The target is an ASCH domain-containing protein from Nesterenkonia, possibly a single domain of it.

Target sequence: MSDEIDSLPPLILGDAELQDQLVAAVLSGAKTATSSLHRSYVADDQPLPQPGRQRLLARDGSVAGVVEITDVQIMPISEITDEIAHAEGEGFVDVAAWRRAHEQFWGQVGESAGGSLPEDELIVVERLRLLPPAQTA

Starting nanobody (VHH), numbered sequentially along the chain: EVQLQASGGGLVQAGGSLRLSCAASRSNIRDYLSGWYRQAPGKQRELVASIGPSGLTLYPDSVKGRFAISRDNAENTVYLQMNSLKPEDTAVYYCNTITRRGREFWGQGTQVTVSS

The predicted pose of the binder on its target:
């Protein structure tokens, strides 16, 4: 591993045991999209994500791999598609499953009040892929 | 915006101990991933300890069993206890914290010098 990797912005997916699952899904190629609340970037005074390389962190802070963010879209939750739900790599069969899981997670971690979100709630959808080891070394 | 102040470095004989402190201000870091890194001249920066929100810790083999990271949430401070120090532990040590959204904050370095 080089200091170039340690200089990349970190990418953290999920929380606790979910983070282990999501990291594994990225490493296997099953997860090619991730979704977050736009309001959470505003609340944390953080810039929106941009395309580029990021170091994917395991729960213990180790680097599990290097990911390229290839696209960033902002859309209302009502516009999330089955294709995005599948790309999350968690086995969601459709948007309804995606929505139940995400609304539960965002409530659990305090990013929302819990329960259903309004139909115009803005979602940040990032497209991503694992870079091969030669590009990560 | 998190601000980090690292301290506790110094000169110590091989086999000795030091305790580094990383005090955070402007935000609580109890829910963030915190770590200690070191960099010797001409070498790559490397992680030497991390601690997550749940208290889960990680150490590379080079320091495992000799270094211990801890967090005091009341003091908003992360510590690195370094025991059985070796000359190869000589480096500038930096602390960092990473928010849930992946934003990184770094402290200034503190020099640790281990003499034989």
């Amino acid at each position: 591993m080089s200091d170039e990797i340690d200089s990349l912005p970190p990418l953290i997916l999920g929380d606790a045991e979910l983070q282990d699952q999501l990291v594994a899904a990225v490493l296997s190629g099953a997860k090619t999209a991730t979704s977050s609340l736009h309001r959470s970037y505003v609340a944390d005074d953080q810039p929106l994500p941009q395309p580029g390389r990021q170091r994917l962190l395991a729960r213990d802070g180790s680097v599990a791999g290097v990911v390229e963010i290839t696209d960033v879209q902002i859309m209302p939750i009502s516009e999330i598609t089955d294709e995005i739900a599948h790309a999350e790599g968690e086995g969601f069969v459709d948007v309804a499953a995606w929505r139940r899981a995400h609304e539960q997670f965002w409530g659990q971690v305090g990013e929302s009040a819990g329960g259903s979100l309004p139909e115009d709630e803005l979602i940040v959808v990032e497209r991503l892929r694992l870079l091969p080891p030669a590009q990560t070394a | 915006e998190v601000q980090l102040q690292a301290s506790g470095g110094g000169l110590v004989q091989a086999g000795g101990s030091l305790r580094l402190s990383c005090a955070a201000s402007r935000s609580n870091i109890r829910d963030y991933l915190s770590g200690w890194y070191r960099q010797a001249p001409g070498k790559q920066r490397e992680l030497v300890a991390s601690i997550g929100p749940s208290g889960l810790t990680l150490y590379p083999d080079s320091v495992k069993g000799r270094f211990a990271i801890s967090r005091d949430n009341a003091e908003n401070t992360v510590y690195l206890q370094m025991n059985s120090l070796k000359p190869e532990d000589t480096a500038v040590y930096y602390c960092n914290t990473i928010t849930r959204r992946g934003r990184e904050f770094w402290g200034q370095g503190t020099q640790v010098t281990v003499s034989s």

All structures and binding outcomes here are computer predictions, not measurements.

For the L33V variant, the interface with the target is predicted to bind worse than that of the starting design. The binder's Leu33, in CDR1, rests against target Gly61, and with valine there the model cannot place the nanobody reliably. Valine is shorter and branches next to the backbone, so it may fail to reach this loop. The starting design remains the current lead.

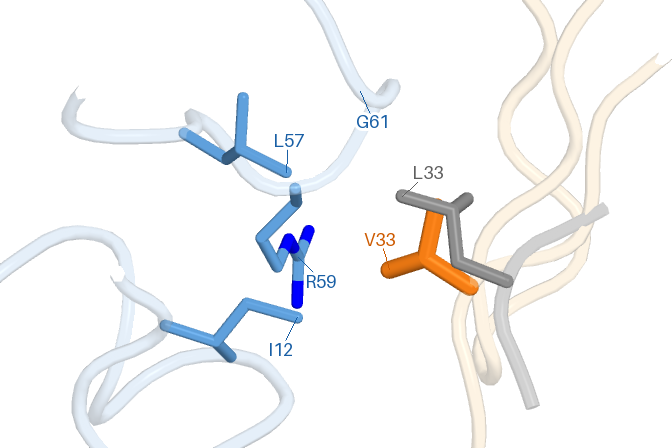
L33V near target Ile12, Leu57, Arg59 and Gly61, with the old side chain in gray, the new one in orange and target residues in blue. The close-ups each come from a single predicted structure, whose polar contacts are dashed; the discussion ignores those that don't recur across predictions.

Given S50Y, the model expects diminished binding. In the current lead, the CDR2 residue Ser50 forms a hydrogen bond with the backbone of target Asp60, whereas the variant has no dependable binding mode. Tyrosine also offers a hydroxyl, but at the far end of a ring, and it is probably too large to sit so close to the target's main chain. Ser50 stays.

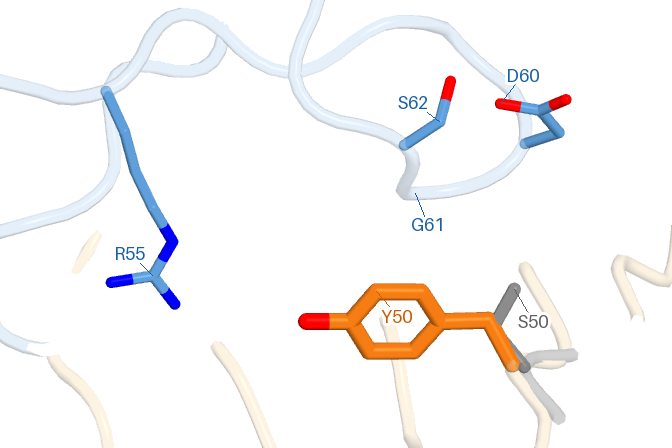
S50Y with target Arg55, Asp60, Gly61 and Ser62.

Variant E104T, modelled against the target, shows a loss in affinity. The binder's Glu104, in CDR3, lies against target Pro10 and forms a salt bridge with Arg55 on a target strand. Threonine has neither the charge nor the length for that pairing, which may be why the variant's placement becomes uncertain. The glutamate is kept.

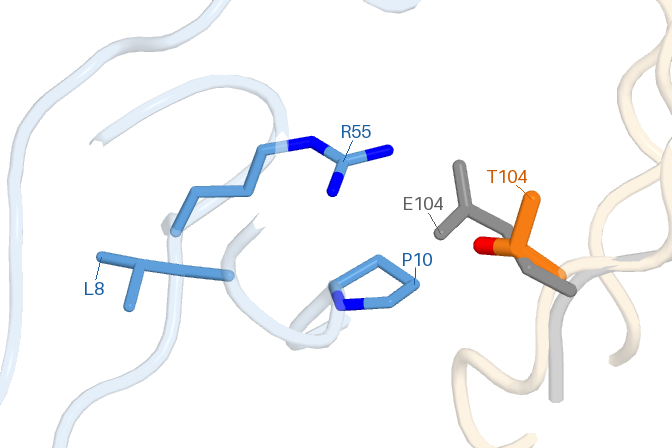
E104T, laid onto the earlier design's pose, with target Leu8, Pro10 and Arg55.

With G102V, the interface is computed to bind worse. Gly102, also in CDR3, only grazes target Pro10, and the valine variant does not settle into a trustworthy complex. A branched hydrophobic group may crowd this spot or restrict the shape of the binder's loop. The mutation is dropped.

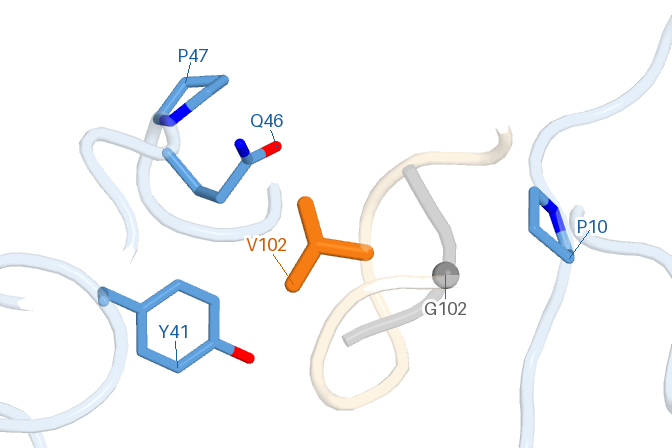
G102V with target Pro10, Tyr41, Gln46 and Pro47.

Given R101W, the model expects essentially unaltered binding. The binder's Arg101, in CDR3, lies against Ser40 and Tyr41 on a target helix and forms a salt bridge with Glu111. Tryptophan keeps the helix contacts, extends them to Asp44 and Gln46, and hydrogen-bonds to Asp44. The neighboring binder residue Arg100 takes over the bridge to target Glu111 and adds another to Asp44.

Elsewhere, binder Leu33, Gln44 and Leu56 lose touch with target Gly61, Asp3 and Asp60, respectively. The gains and losses appear to cancel, and the current lead is unchanged.

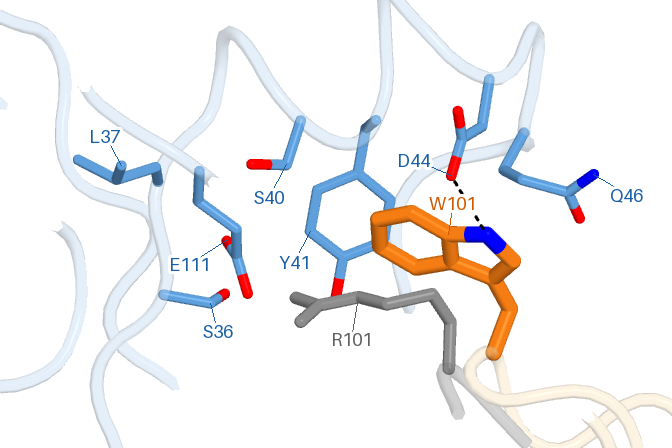
R101W with target Ser40, Tyr41, Asp44, Gln46 and Glu111.

Variant G102Y brings a predicted loss in affinity. Where the binder's glycine just brushes target Pro10, tyrosine leaves the model unsure how the two proteins meet. As with valine, a plausible explanation is too much bulk for this part of CDR3. The starting design is still the current lead.

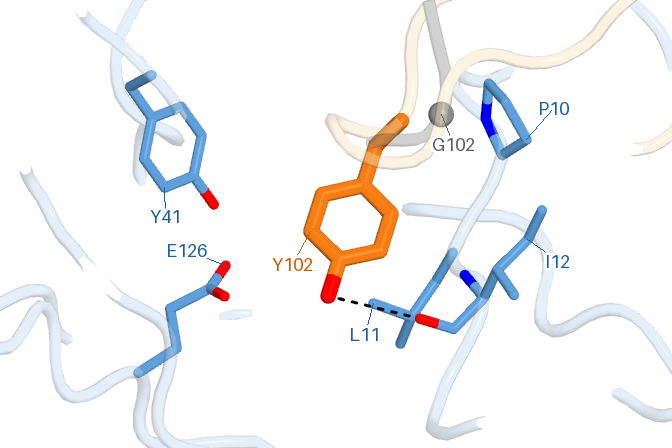
G102Y with target Pro10, Leu11, Ile12 and Tyr41.

For the variant combining Y32M and S54E, the interface is predicted to bind far better. Binder position 32, in CDR1, makes no consistent contact with the target as either tyrosine or methionine. Ser54, in CDR2, makes none either, but Glu54 forms a salt bridge with target Arg59, rests against Ala16 and hydrogen-bonds to the Ala16 backbone. Binder Arg101 also gains a backbone hydrogen bond to target Gln46.

An acid reaching a target arginine is an appealing explanation, but the mutations arrive together, so neither can be given the credit alone. Both are carried forward in the new current lead.

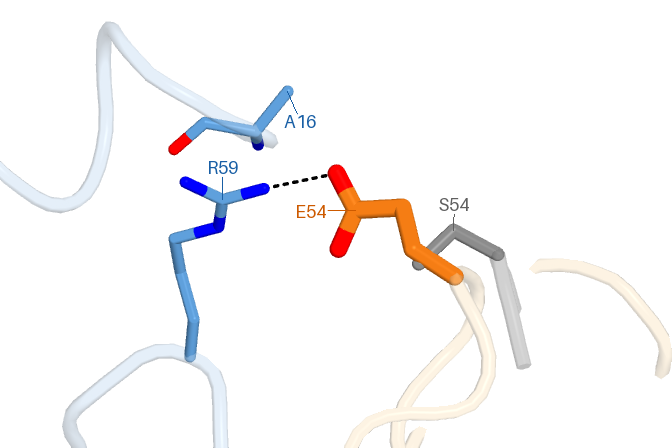
S54E with target Ala16 and Arg59.

Given G52D, the model expects greatly diminished binding. Gly52, in CDR2, has only a glancing contact with target Arg59, and aspartate turns this into a salt bridge. However, binder Glu54 loses its hydrogen bond and packing with target Ala16, and binder Leu56 comes away from target Asp60. A second acid so near Glu54 may disturb the loop, or the loop may need glycine's small size and flexibility. The new salt bridge does not appear to compensate, and Gly52 is kept.

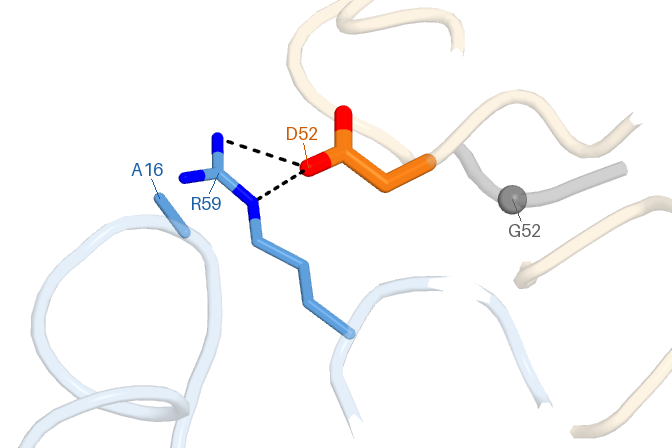
G52D with target Ala16 and Arg59.

Variant G102S, modelled against the target, shows a gain in affinity. The binder's glycine only skims target Pro10 and Gln46, while serine makes a hydrogen bond to the backbone of target Ile12. Binder Arg101 gives up its contact with target Tyr41. Serine seems small enough to fit where valine and tyrosine did not, and polar enough to engage the exposed main chain. This variant becomes the current lead.

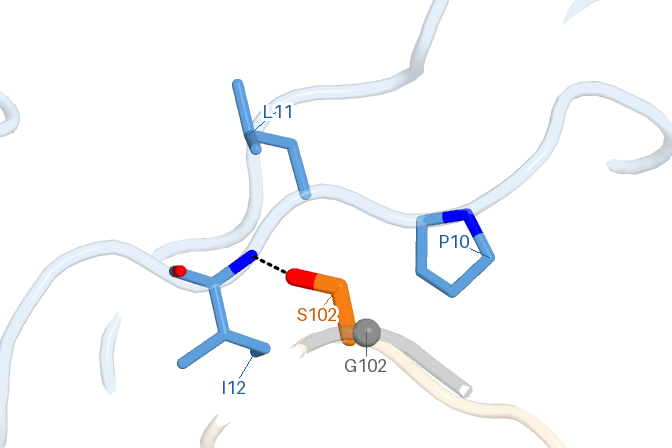
G102S with target Pro10, Leu11 and Ile12.

With E54D, the interface is computed to bind about as well as in the current lead. The binder's shorter aspartate keeps the salt bridge with target Arg59 but no longer rests against Ala16, and binder Leu56 loses its contact with Arg59. This suggests that the negative charge matters more here than the exact length of the side chain. With no clear advantage to the change, Glu54 stays.

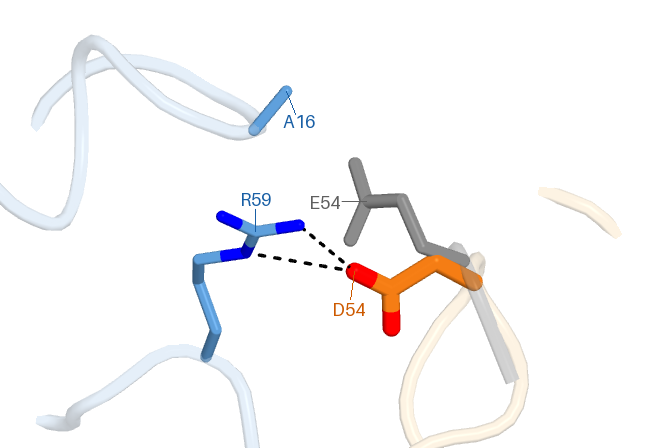
E54D with target Ala16 and Arg59.

Given G52S and E54S together, the model expects diminished binding. Binder Ser52 only brushes target Arg59 and Asp60, adding little to glycine's faint contact. Ser54 loses both the salt bridge with Arg59 and the contact with Ala16, while binder Arg101 picks up a contact with target Glu111. The result fits a need for an acid at position 54, but a cost from replacing Gly52 cannot be separated out. Neither mutation is kept.

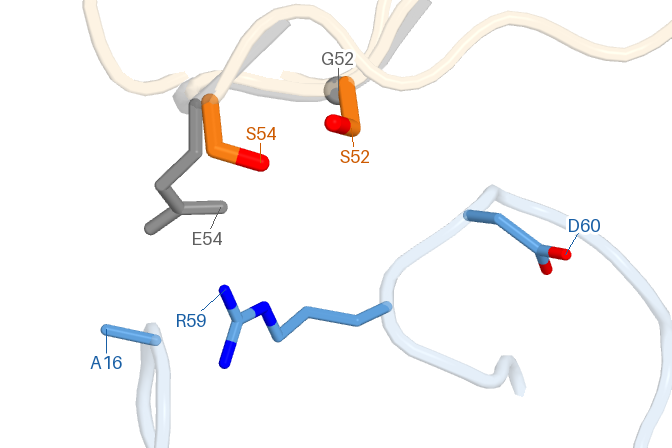
G52S and E54S with target Ala16, Arg59 and Asp60.

Variant R101L brings a predicted loss in affinity. In the current lead, binder Arg101 lies against target Ser40, forms a salt bridge with Asp44 and hydrogen-bonds to Gln46 through both backbone and side chain. Leucine retains only the Ser40 contact and the backbone bond. Tryptophan, tolerated in the starting design, could still donate a hydrogen bond to Asp44, so this polar patch probably favors a large side chain with a donor group. Arg101 stays.

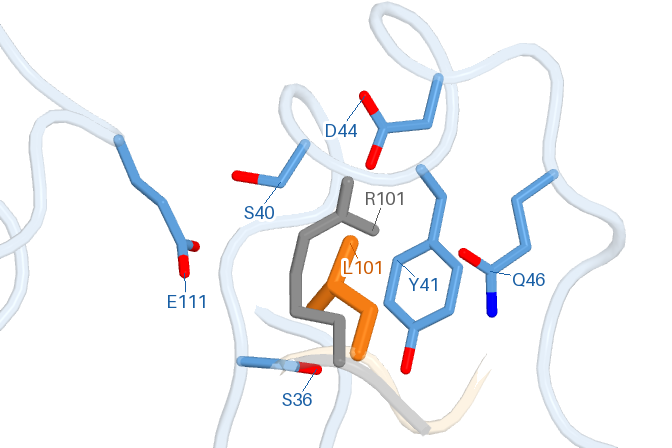
R101L with target Ser40, Asp44, Gln46 and Glu111.

For the I98L variant, the interface is predicted to bind far worse. At this CDR3 position, isoleucine and leucine both sit against target Pro10 and Ile12, and the only contact lost is between binder Leu56 and target Arg59. The contacts do not explain so large a drop. Isoleucine's branching near the backbone may matter for the fit or for supporting the loop, and it is retained.

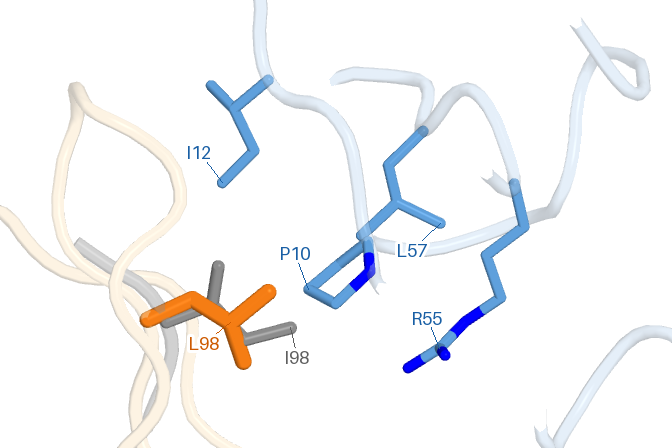
I98L with target Pro10, Ile12, Arg55 and Leu57.

Given S102N, the model expects greatly diminished binding. Asparagine keeps the binder's hydrogen bond to the backbone of target Ile12 and adds contact with Pro10, Leu11 and Ile12, but its neighbors in CDR3 rearrange. Binder Arg100 trades its salt bridge with target Glu111 for one with Asp15. Binder Arg101 gains contact with target Asp44 but loses Ser40 and a hydrogen bond to Gln46.

The larger side chain probably pushes the loop out of position, in line with the valine and tyrosine results. Ser102 remains in the current lead.

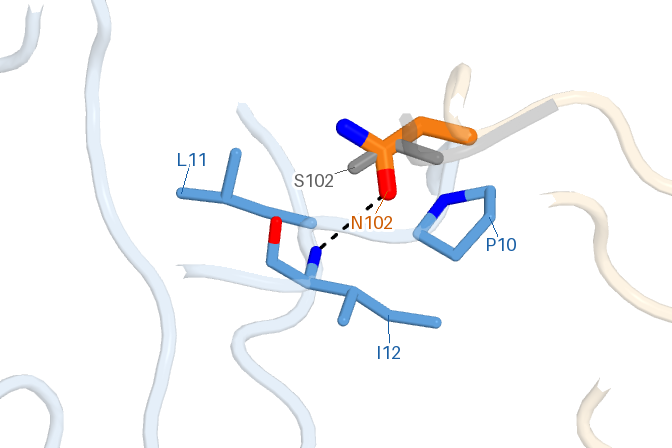
S102N with target Pro10, Leu11 and Ile12.

Variant L58Y, modelled against the target, shows a gain in affinity. In CDR2, tyrosine lies against target Asp60 and Ser62 just as leucine does, so the new contacts are all elsewhere. In the binder's framework, Tyr37 now touches Asp6 on a target helix, and the Leu47 backbone hydrogen-bonds to the same residue. Binder Ser50 also gains contact with target Gly61. The broad ring may suit this polar loop and seat the whole face more closely. The mutation is carried forward.

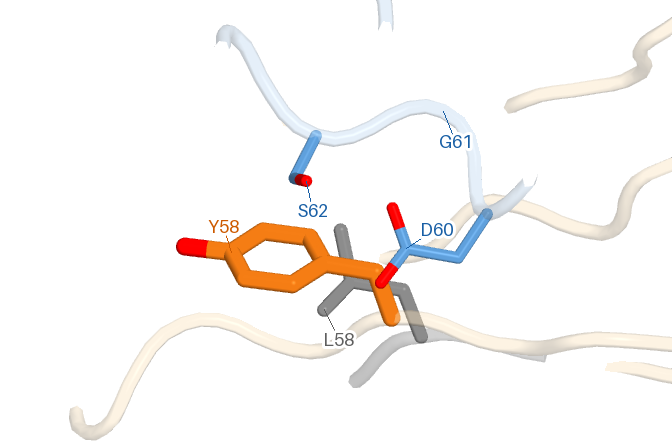
L58Y with target Asp60, Gly61 and Ser62.

The best design overall carries Y32M, S54E, L58Y and G102S. It is predicted to bind far better than the starting nanobody, and its interface is modelled with confidence.

Final sequence: EVQLQASGGGLVQAGGSLRLSCAASRSNIRDMLSGWYRQAPGKQRELVASIGPEGLTYYPDSVKGRFAISRDNAENTVYLQMNSLKPEDTAVYYCNTITRRSREFWGQGTQVTVSS

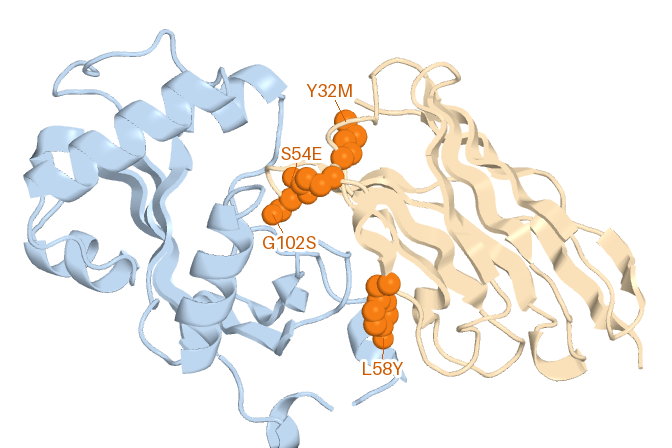
The whole final complex, with the target in pale blue, the binder in pale orange and the side chains that differ from the start as orange spheres.

Along the target loop from Arg59 to Ser62, the predictions favor a binder with an acid at position 54 facing Arg59, a small serine at 50 bonding to the Asp60 backbone, tyrosine at 58 and glycine at 52. They also favor leucine at 33, which in the final complex reaches target Ile12, Leu57 and Gly61. The contribution of binder Met32 is unresolved.

Around target Pro10 and Ile12, they favor isoleucine at binder position 98, serine at 102 to bond with the target backbone, and glutamate at 104 to pair with Arg55. The binder's Arg100 and Arg101 complement the acidic Asp44 and Glu111 of the target, and position 101 appears to need a large hydrogen-bond donor. Binder Arg103 near target Gln46, and the framework residues Tyr37, Gln44 and Leu47 against the target's N-terminal helix, also contribute contacts, though no variant mutates them.

The predictions argue against bulk at binder position 50, anything larger than serine at 102, an added acid at 52, leucine at 101 and loss of the acid at 104. Even the conservative swaps L33V and I98L are disfavored, and an extra contact tends not to help when it costs neighboring residues theirs.